Client: What surface of the target does this binder cover?

Consultant: A mostly helical face of a bacterial HTH LysR-type domain-containing protein, where hydrophobic patches sit among charged side chains. The binding effects I describe, like the structures, are predictions rather than measurements.

Client: The target sequence is: MKVRTKVWIEDDRGKVVFGGGREHMLEAIRHLGSMNKAAKALKMSYRALWARIKSTEDRLGAKLVTTRPGGGKASGSSLTPTGKRFLKSFKLLEDSVHQRADKEFDKIFRDKRTNKK

The starting antibody Fv is: VH: DVQLQESGPSLVKPSQTLSLTCSVTGDTRRILSWSWIRKFPGNRLEYMGYVYLGEYTKYNPSLKSRISITRDTSKNQYYLDLNSVTTEDTATYYCANGYGPYWGQGTLVTVSA VL: DIVLTQSPATLSVTPGNSVSLSCRASQSIDDDLHWYQQKSHESPRLLIKFASYLESGIPSRFSGSGSGTDFTLSINSVETEDFGMYFCQQVENVLYTFGGGTKLEIK

The predicted pose of the binder on its target:
């Protein structure tokens, strides 16, 4: 048996601000340097990606993604310093929660080691 | 959680292509990129490149014309091909997720005539 | 490219004493720095992520500090199992370069 965890952050009104989906969106923008490429890689429309990023930015009161002006396909996107810090903090939170869940699972279900017959 | 294991030849002749396989087991759902790193004699580590989401690659510029990293999604494996090797490519080769923490055990590849 | 310069290249220490290892980045990388340990015939082992966050399962005698360009790995009361190579790795951009390493050896 194996425990799984899922972490998301809500605002004071109970609306989702950030979670695994938005984490993947910021990761893709960081790796690919373009919101268009990120949307394609995640198999979603540019509009859907943009709307989800924008909703998080509005709820946080801070920009997470910036777009550098260019011509046509030459324009790019990157994470703002705040966006990088938030992504990094969320990864650390996820890791901490997952590691704690693994430890508690092993402790609470310790007779699992005797079930190998 | 996640285990990686390199496989391939331990000896390759100069001018040949070095081909290595990384086999991955465990829960990879949170892992989106897969990397190759090598350690030269003298303990210098070099990040060779990665594949992100199975198809988006980025390579160390010093290797760009010679390196290819690919993935077979059906086998949960990814591959390194390094063309036109010389004795300077002798190193221990590791596969890893992104920037860590999961690394394979490493495989020593010697390039010599 | 971001160059990481580690110093000293070799550090000799008597078990029980404390040490600090330095990593300097050629440009600011905020806290996007990992520390690895590698013993002979083993894979690199992640110790510290993002400059200061201790990886699960790593002894608390290891700690990291710094941001920007100057980073430190500290080992309080070195144990015999701690001898080996130590590498810093930048994770600010996606080609994650490594420092040249510091060898920690018994004095």
């Amino acid at each position: 048996m194996k425990v799984r965890t899922k972490v998301w952050i809500e605002d004071d009104r109970g609306k989702v601000v950030f979670g695994g989906g938005r984490e993947h969106m910021l990761e893709a923008i960081r790796h690919l340097g373009s919101m268009n490429k990120a949307a394609k890689a995640l198999k979603m429309s540019y509009r859907a990606l943009w709307a989800r990023i924008k909703s998080t930015e509005d709820r946080l009161g801070a920009k997470l993604v910036t777009t550098r002006p260019g011509g046509g396909k030459a324009s790019g996107s990157s994470l703002t310093p705040t966006g990088k810090r938030f992504l990094k903090s969320f990864k650390l939170l996820e890791d901490s929660v997952h590691q704690r869940a693994d430890k508690e699972f092993d402790k609470i279900f310790r007779d699992k080691r005797t079930n190998k017959k | 959680d996640v285990q990686l294991q390199e496989s391939g030849p331990s000896l390759v002749k100069p001018s040949q292509t070095l081909s290595l396989t990384c086999s991955v087991t465990g829960d990879t759902r949170r892992i989106l990129s897969w990397s190759w790193i090598r350690k030269f004699p003298g303990n210098r580590l070099e990040y060779m490149g990665y594949v992100y989401l199975g198809e988006y690659t980025k390579y160390n510029p010093s290797l760009k014309s010679r390196i290819s990293i690919t993935r077979d999604t059906s086998k949960n494996q990814y591959y390194l091909d390094l063309n036109s090797v010389t004795t300077e490519d002798t190193a221990t080769y590791y596969c890893a997720n992104g920037y860590g923490p999961y690394w394979g055990q490493g495989t020593l590849v010697t390039v010599s005539a | 490219d971001i160059v990481l310069t580690q110093s000293p290249a070799t550090l000799s220490v008597t078990p029980g004493n404390s040490v600090s290892l330095s990593c300097r980045a050629s440009q600011s990388i905020d806290d996007d720095l990992h520390w690895y340990q590698q013993k002979s015939h083993e894979s690199p082992r992640l110790l510290i992520k993002f400059a200061s966050y201790l990886e699960s399962g790593i002894p608390s005698r290891f700690s990291g500090s710094g941001s920007g360009t100057d980073f430190t790995l500290s080992i309080n009361s070195v144990e015999t199992e701690d001898f080996g190579m130590y590498f810093c790795q930048q994770v600010e951009n996606v080609l994650y370069t490594f420092g040249g390493g510091t060898k920690l050896e018994i004095k």

Consultant: I number each chain sequentially, with HC for the heavy chain and LC for the light. Each trial is compared with the working design, the best so far.

Client: Does LC Lys49→Tyr leave the target bound more firmly?

Consultant: No, less firmly, by prediction. This framework lysine lies against target Leu92 and forms a salt bridge with target Asp95. Tyrosine keeps only the leucine contact, and LC Asp30 also loses its bridge to target Lys88. The missing charge pairs probably explain the drop.

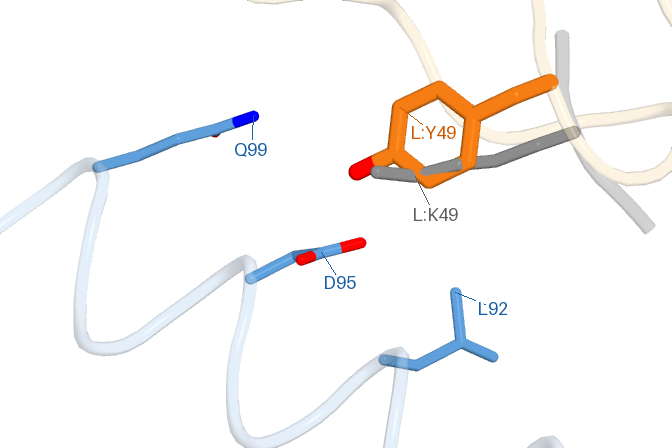
LC Lys49→Tyr beside target Leu92, Asp95 and Gln99, with the old side chain gray, the new one orange and target residues blue. The close-ups each come from a single predicted structure, whose polar contacts are dashed; the text follows the consensus of the predictions, so the two can differ.

Client: What's the verdict on LC Phe50→Tyr?

Consultant: Neutral, with predicted binding about unchanged. Either ring in CDR-L2 rests against target Lys88 and Leu92, so the hydroxyl seems to add little, while LC Lys49 slips off that leucine. Phenylalanine stays.

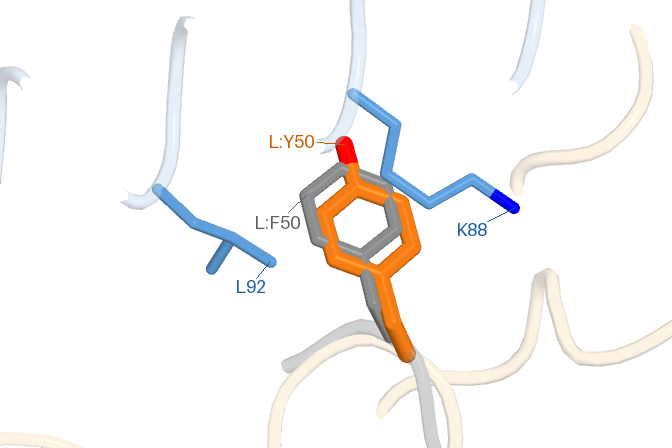
LC Phe50→Tyr with target Lys88 and Leu92.

Client: Does HC Tyr52→Lys make a better or a worse binder?

Consultant: A far worse one, as modelled. This CDR-H2 tyrosine nestles against target Ala28, His31 and Leu32 and hydrogen-bonds to the Ala28 backbone. Lysine yields no reliable bound arrangement; a flexible, charged chain presumably suits this largely nonpolar patch poorly.

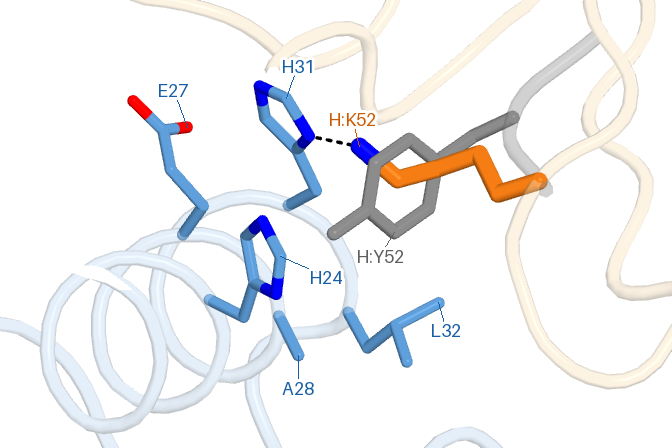
HC Tyr52→Lys near target Ala28, His31 and Leu32.

Client: Is binding gained or reduced with HC Tyr52→Ala, LC Tyr53→His and LC Val94→Ile together?

Consultant: Reduced, the predictions say. Alanine only grazes target His31 and Leu32, and HC Tyr50 loses its hydrogen bond to His31. The new histidine keeps target Leu92, and isoleucine settles against target His31. I suspect the missing HC ring, but the three edits aren't separated.

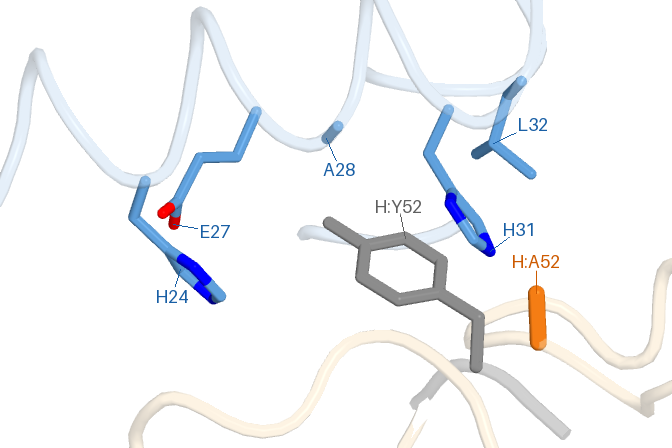
HC Tyr52→Ala near target Ala28, His31 and Leu32.

Client: Would HC Asp27→Glu, HC Tyr50→Ser and HC Leu53→Trp be expected to raise or lower binding?

Consultant: Lower it greatly, most likely. Originally HC Asp27 skims target Lys2, HC Tyr50 contacts and hydrogen-bonds to target His31, and HC Leu53 meets target Ala41. The variant has no dependable pose. Serine may be too short or tryptophan too bulky, but I can't single out either.

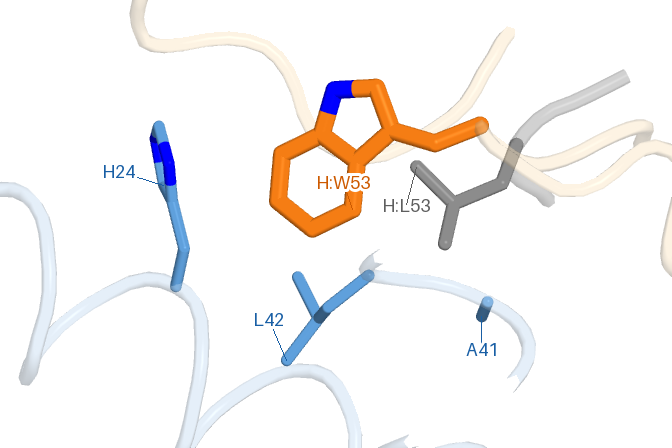
HC Leu53→Trp with target His24, Ala41 and Leu42.

Client: Does the HC Tyr52→His variant gain or lose affinity?

Consultant: It loses predicted affinity. The smaller, more polar ring keeps target Leu32 but gives up Ala28 and His31. HC Tyr50 also lets go of target His31, and a new hydrogen bond there from LC Tyr96 apparently can't compensate.

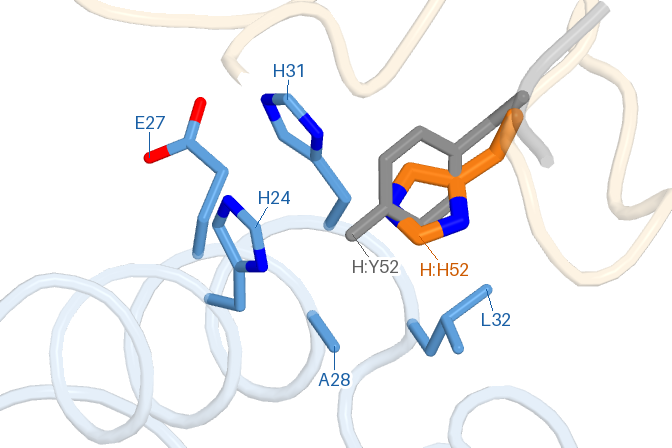
HC Tyr52→His near target Ala28, His31 and Leu32.

Client: Is the target held more firmly with HC Tyr52→Arg?

Consultant: No, far less firmly, in the prediction. Tyrosine's fit against target Ala28, His31 and Leu32 gives way to no credible complex. As with lysine, I infer that a long, positive side chain cannot replace the ring.

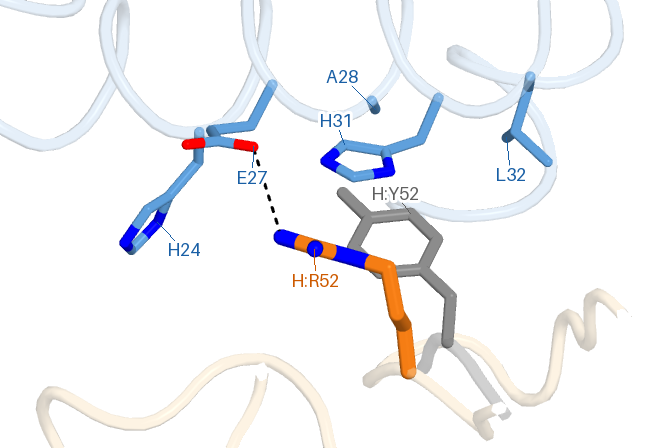
HC Tyr52→Arg near target Ala28, His31 and Leu32.

Client: What's your verdict on LC Tyr96→Phe?

Consultant: Favourable: predicted binding improves, and it joins the working design. This CDR-L3 tyrosine only brushes target Arg30 and His31, and phenylalanine makes no lasting contact. LC Val94 now leans on target Arg30, while HC Tyr52 loses target Leu32. Any benefit looks indirect; the contacts don't clearly explain it.

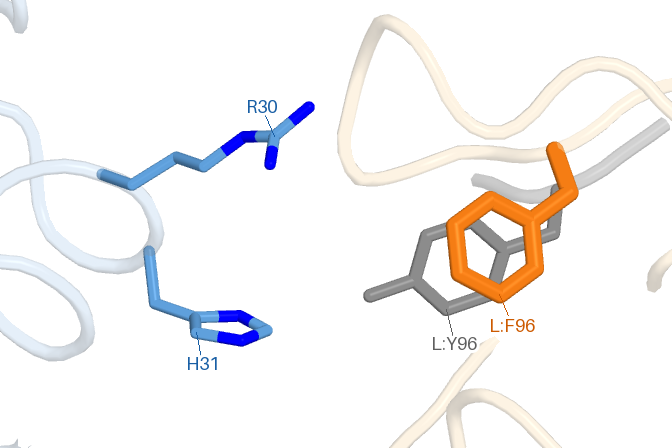
LC Tyr96→Phe with target Arg30 and His31.

Client: Do HC Arg29→Ile, HC Leu53→Val and LC Glu55→Asn make the binder better or worse?

Consultant: Neither; it is predicted to stay comparable, so none is kept. Isoleucine removes both a contact and a likely repulsion with target Arg4. Valine sits closer against target Ala41, and asparagine, like glutamate, hardly reaches target Gln99. HC Tyr52 regains target Leu32, but HC Arg30 loses its salt bridge to target Glu94. These shifts may cancel.

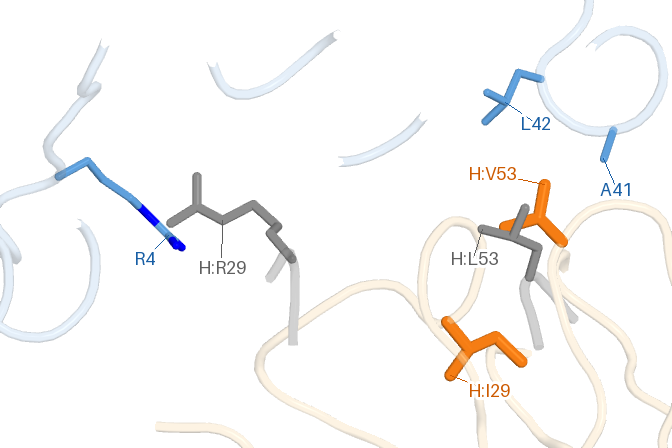
HC Leu53→Val and HC Arg29→Ile with target Arg4, Ala41 and Leu42.

Client: Is binding gained or reduced by HC Asp27→Gly, HC Leu32→Phe and LC Asn93→Lys?

Consultant: Reduced, as computed. Glycine is peripheral, like the aspartate, and phenylalanine keeps leucine's contact with target His24. Lysine loses asparagine's faint touch on target Arg30. Despite new polar contacts elsewhere, LC Val94 leaves target Arg30 and His31, which may matter, though no one edit can be blamed.

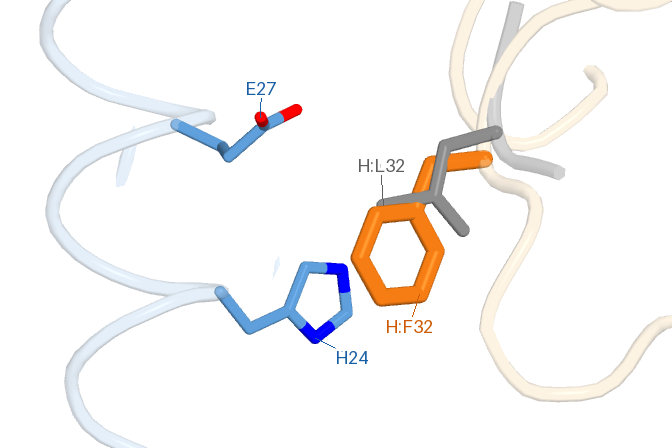
HC Leu32→Phe with target His24 and Glu27.

Client: Should LC Tyr53→Arg raise or lower binding?

Consultant: Lower it, most likely. Both side chains reach target Leu92 from CDR-L2, but with arginine, LC Asp31 fits less closely against target Lys88 and LC Ser56 leaves target Gln99. A ring probably covers the leucine better, and added positive charge may be unwelcome on this lysine-rich helix.

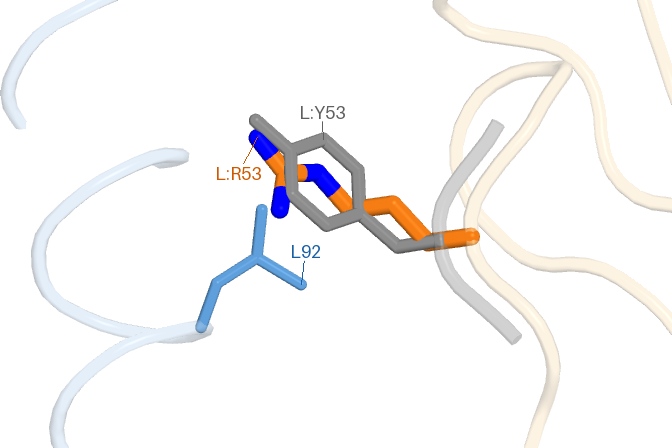
LC Tyr53→Arg with target Leu92.

Client: Does LC Asp31→Thr gain or lose affinity?

Consultant: It gains predicted affinity and is carried forward. In CDR-L1, a salt bridge to target Lys88 becomes a hydrogen bond. LC Asp30 and Asp32 already pair with that lysine, so a neutral partner may ease the crowding of negative charges.

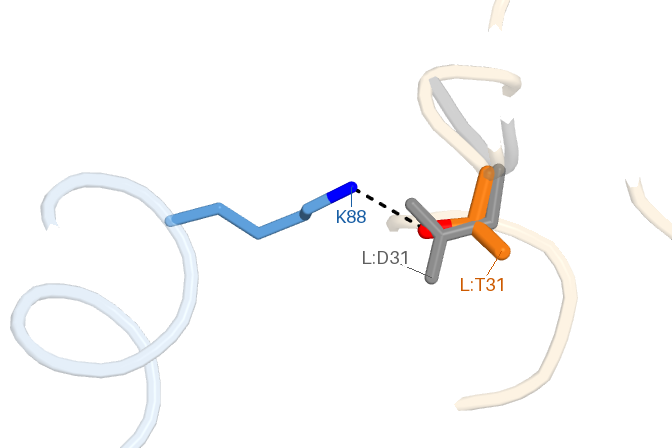
LC Asp31→Thr with target Lys88.

Client: Does HC Tyr99→Asp leave the target bound more firmly?

Consultant: No, about as firmly, by prediction, so tyrosine stays. This CDR-H3 position trades a hydrogen bond to target Arg30 for a salt bridge with target Lys91. It also puts negative charge near target Glu27, plausibly offsetting the attraction.

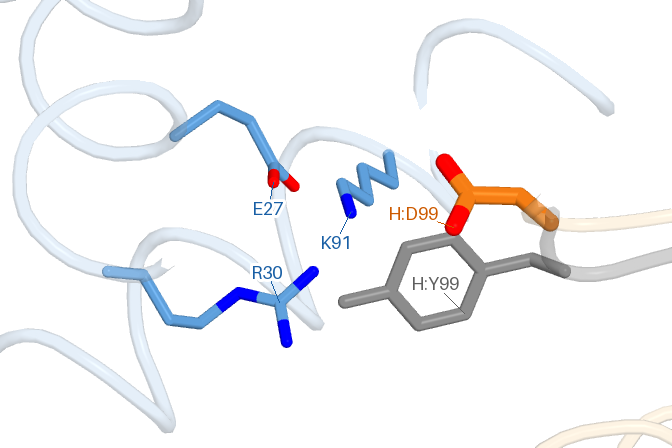
HC Tyr99→Asp with target Glu27, Arg30 and Lys91.

Client: And the verdict on LC Val94→Thr?

Consultant: Neutral, with little change in modelled binding, and valine remains. Similarly shaped threonine preserves the contacts with target Arg30 and His31. HC Tyr50 and Lys58 lose their hydrogen bonds to that histidine, without an evident cost.

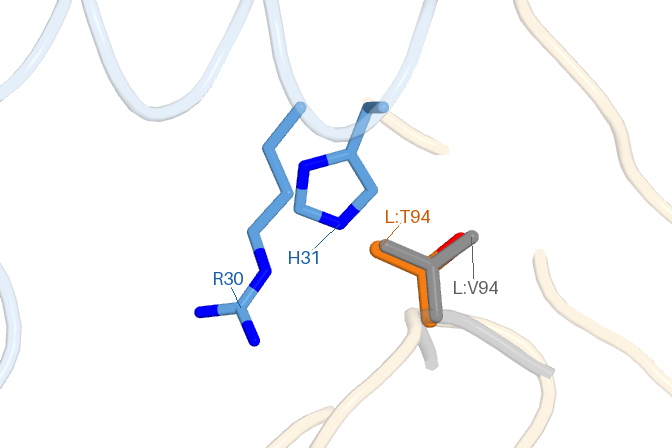
LC Val94→Thr with target Arg30 and His31.

Client: Do HC Tyr52→Phe, HC Tyr99→Asp and LC Phe96→Lys give a better or a worse binder?

Consultant: A better one, as predicted, and all three enter the working design. Phenylalanine gives up the backbone hydrogen bond but covers target Leu32 as well as Ala28 and His31. Aspartate again swaps target Arg30 for Lys91, and LC position 96 still has no persistent contact. HC Leu32 gains target Glu27, and HC Leu53 gains target Ala41. Aspartate alone is neutral, so the other edits or the combination presumably matter, but I can't divide the credit.

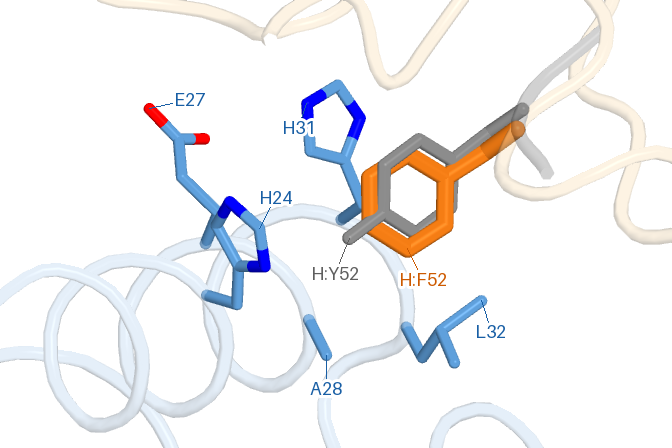
HC Tyr52→Phe near target Ala28, His31 and Leu32.

Client: Is binding gained or reduced with HC Tyr50→Lys, HC Phe52→Ile and LC Phe50→Lys?

Consultant: Greatly reduced, in the prediction. The two HC rings cover the patch around target His31, and the LC ring meets target Lys88 and Leu92. With all three replaced, no trustworthy pose emerges. Lost aromatic surface and added charge could both contribute.

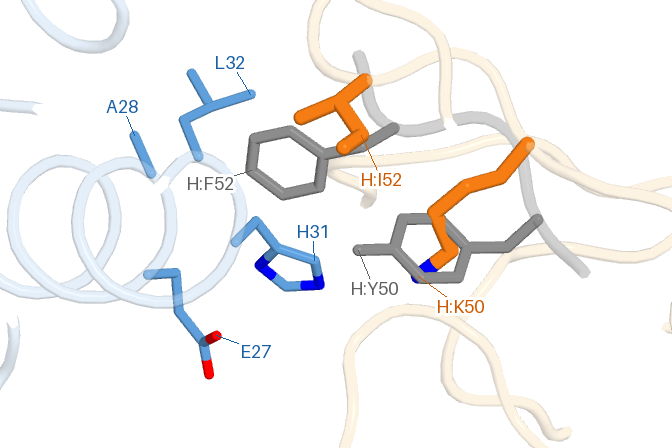
HC Phe52→Ile and HC Tyr50→Lys near target Glu27, Ala28, His31 and Leu32.

Client: Which design comes out best overall?

Consultant: The one carrying HC Phe52, HC Asp99, LC Thr31 and LC Lys96. It is predicted to bind far better than the start, with a confidently modelled interface.

Its sequence is: VH: DVQLQESGPSLVKPSQTLSLTCSVTGDTRRILSWSWIRKFPGNRLEYMGYVFLGEYTKYNPSLKSRISITRDTSKNQYYLDLNSVTTEDTATYYCANGDGPYWGQGTLVTVSA VL: DIVLTQSPATLSVTPGNSVSLSCRASQSIDTDLHWYQQKSHESPRLLIKFASYLESGIPSRFSGSGSGTDFTLSINSVETEDFGMYFCQQVENVLKTFGGGTKLEIK

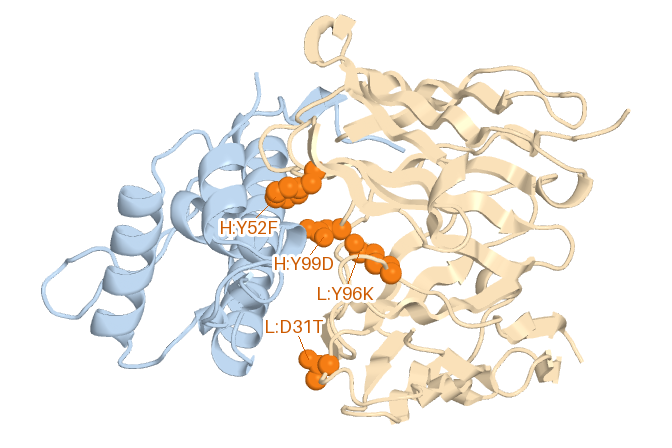
The whole final complex, with the target pale blue, the binder pale orange and side chains that differ from the start as orange spheres.

Client: So what does this target want from a binder?

Consultant: The predictions favor large, uncharged aromatic rings over target Ala28, His31 and Leu32: phenylalanine or tyrosine at HC 52, supported by HC Tyr50 and Tyr56. Target Leu92 suits rings too, from LC Phe50 and Tyr53, with LC Lys49 alongside to pair with target Asp95.

Around target Lys88, they favor LC Asp30 and Asp32 flanking a neutral hydrogen-bonding threonine. Target Arg30 takes backbone hydrogen bonds from LC Val91 and Glu92, plus contact with a small branched side chain at LC 94. HC 99 accepts tyrosine or aspartate, and LC 96 does better with phenylalanine than tyrosine, while lysine there appears only in combination.

They argue against lysine, arginine or histidine at HC 52, arginine at LC 53, giving up the LC Lys49 salt bridge, and stripping several interface rings at once.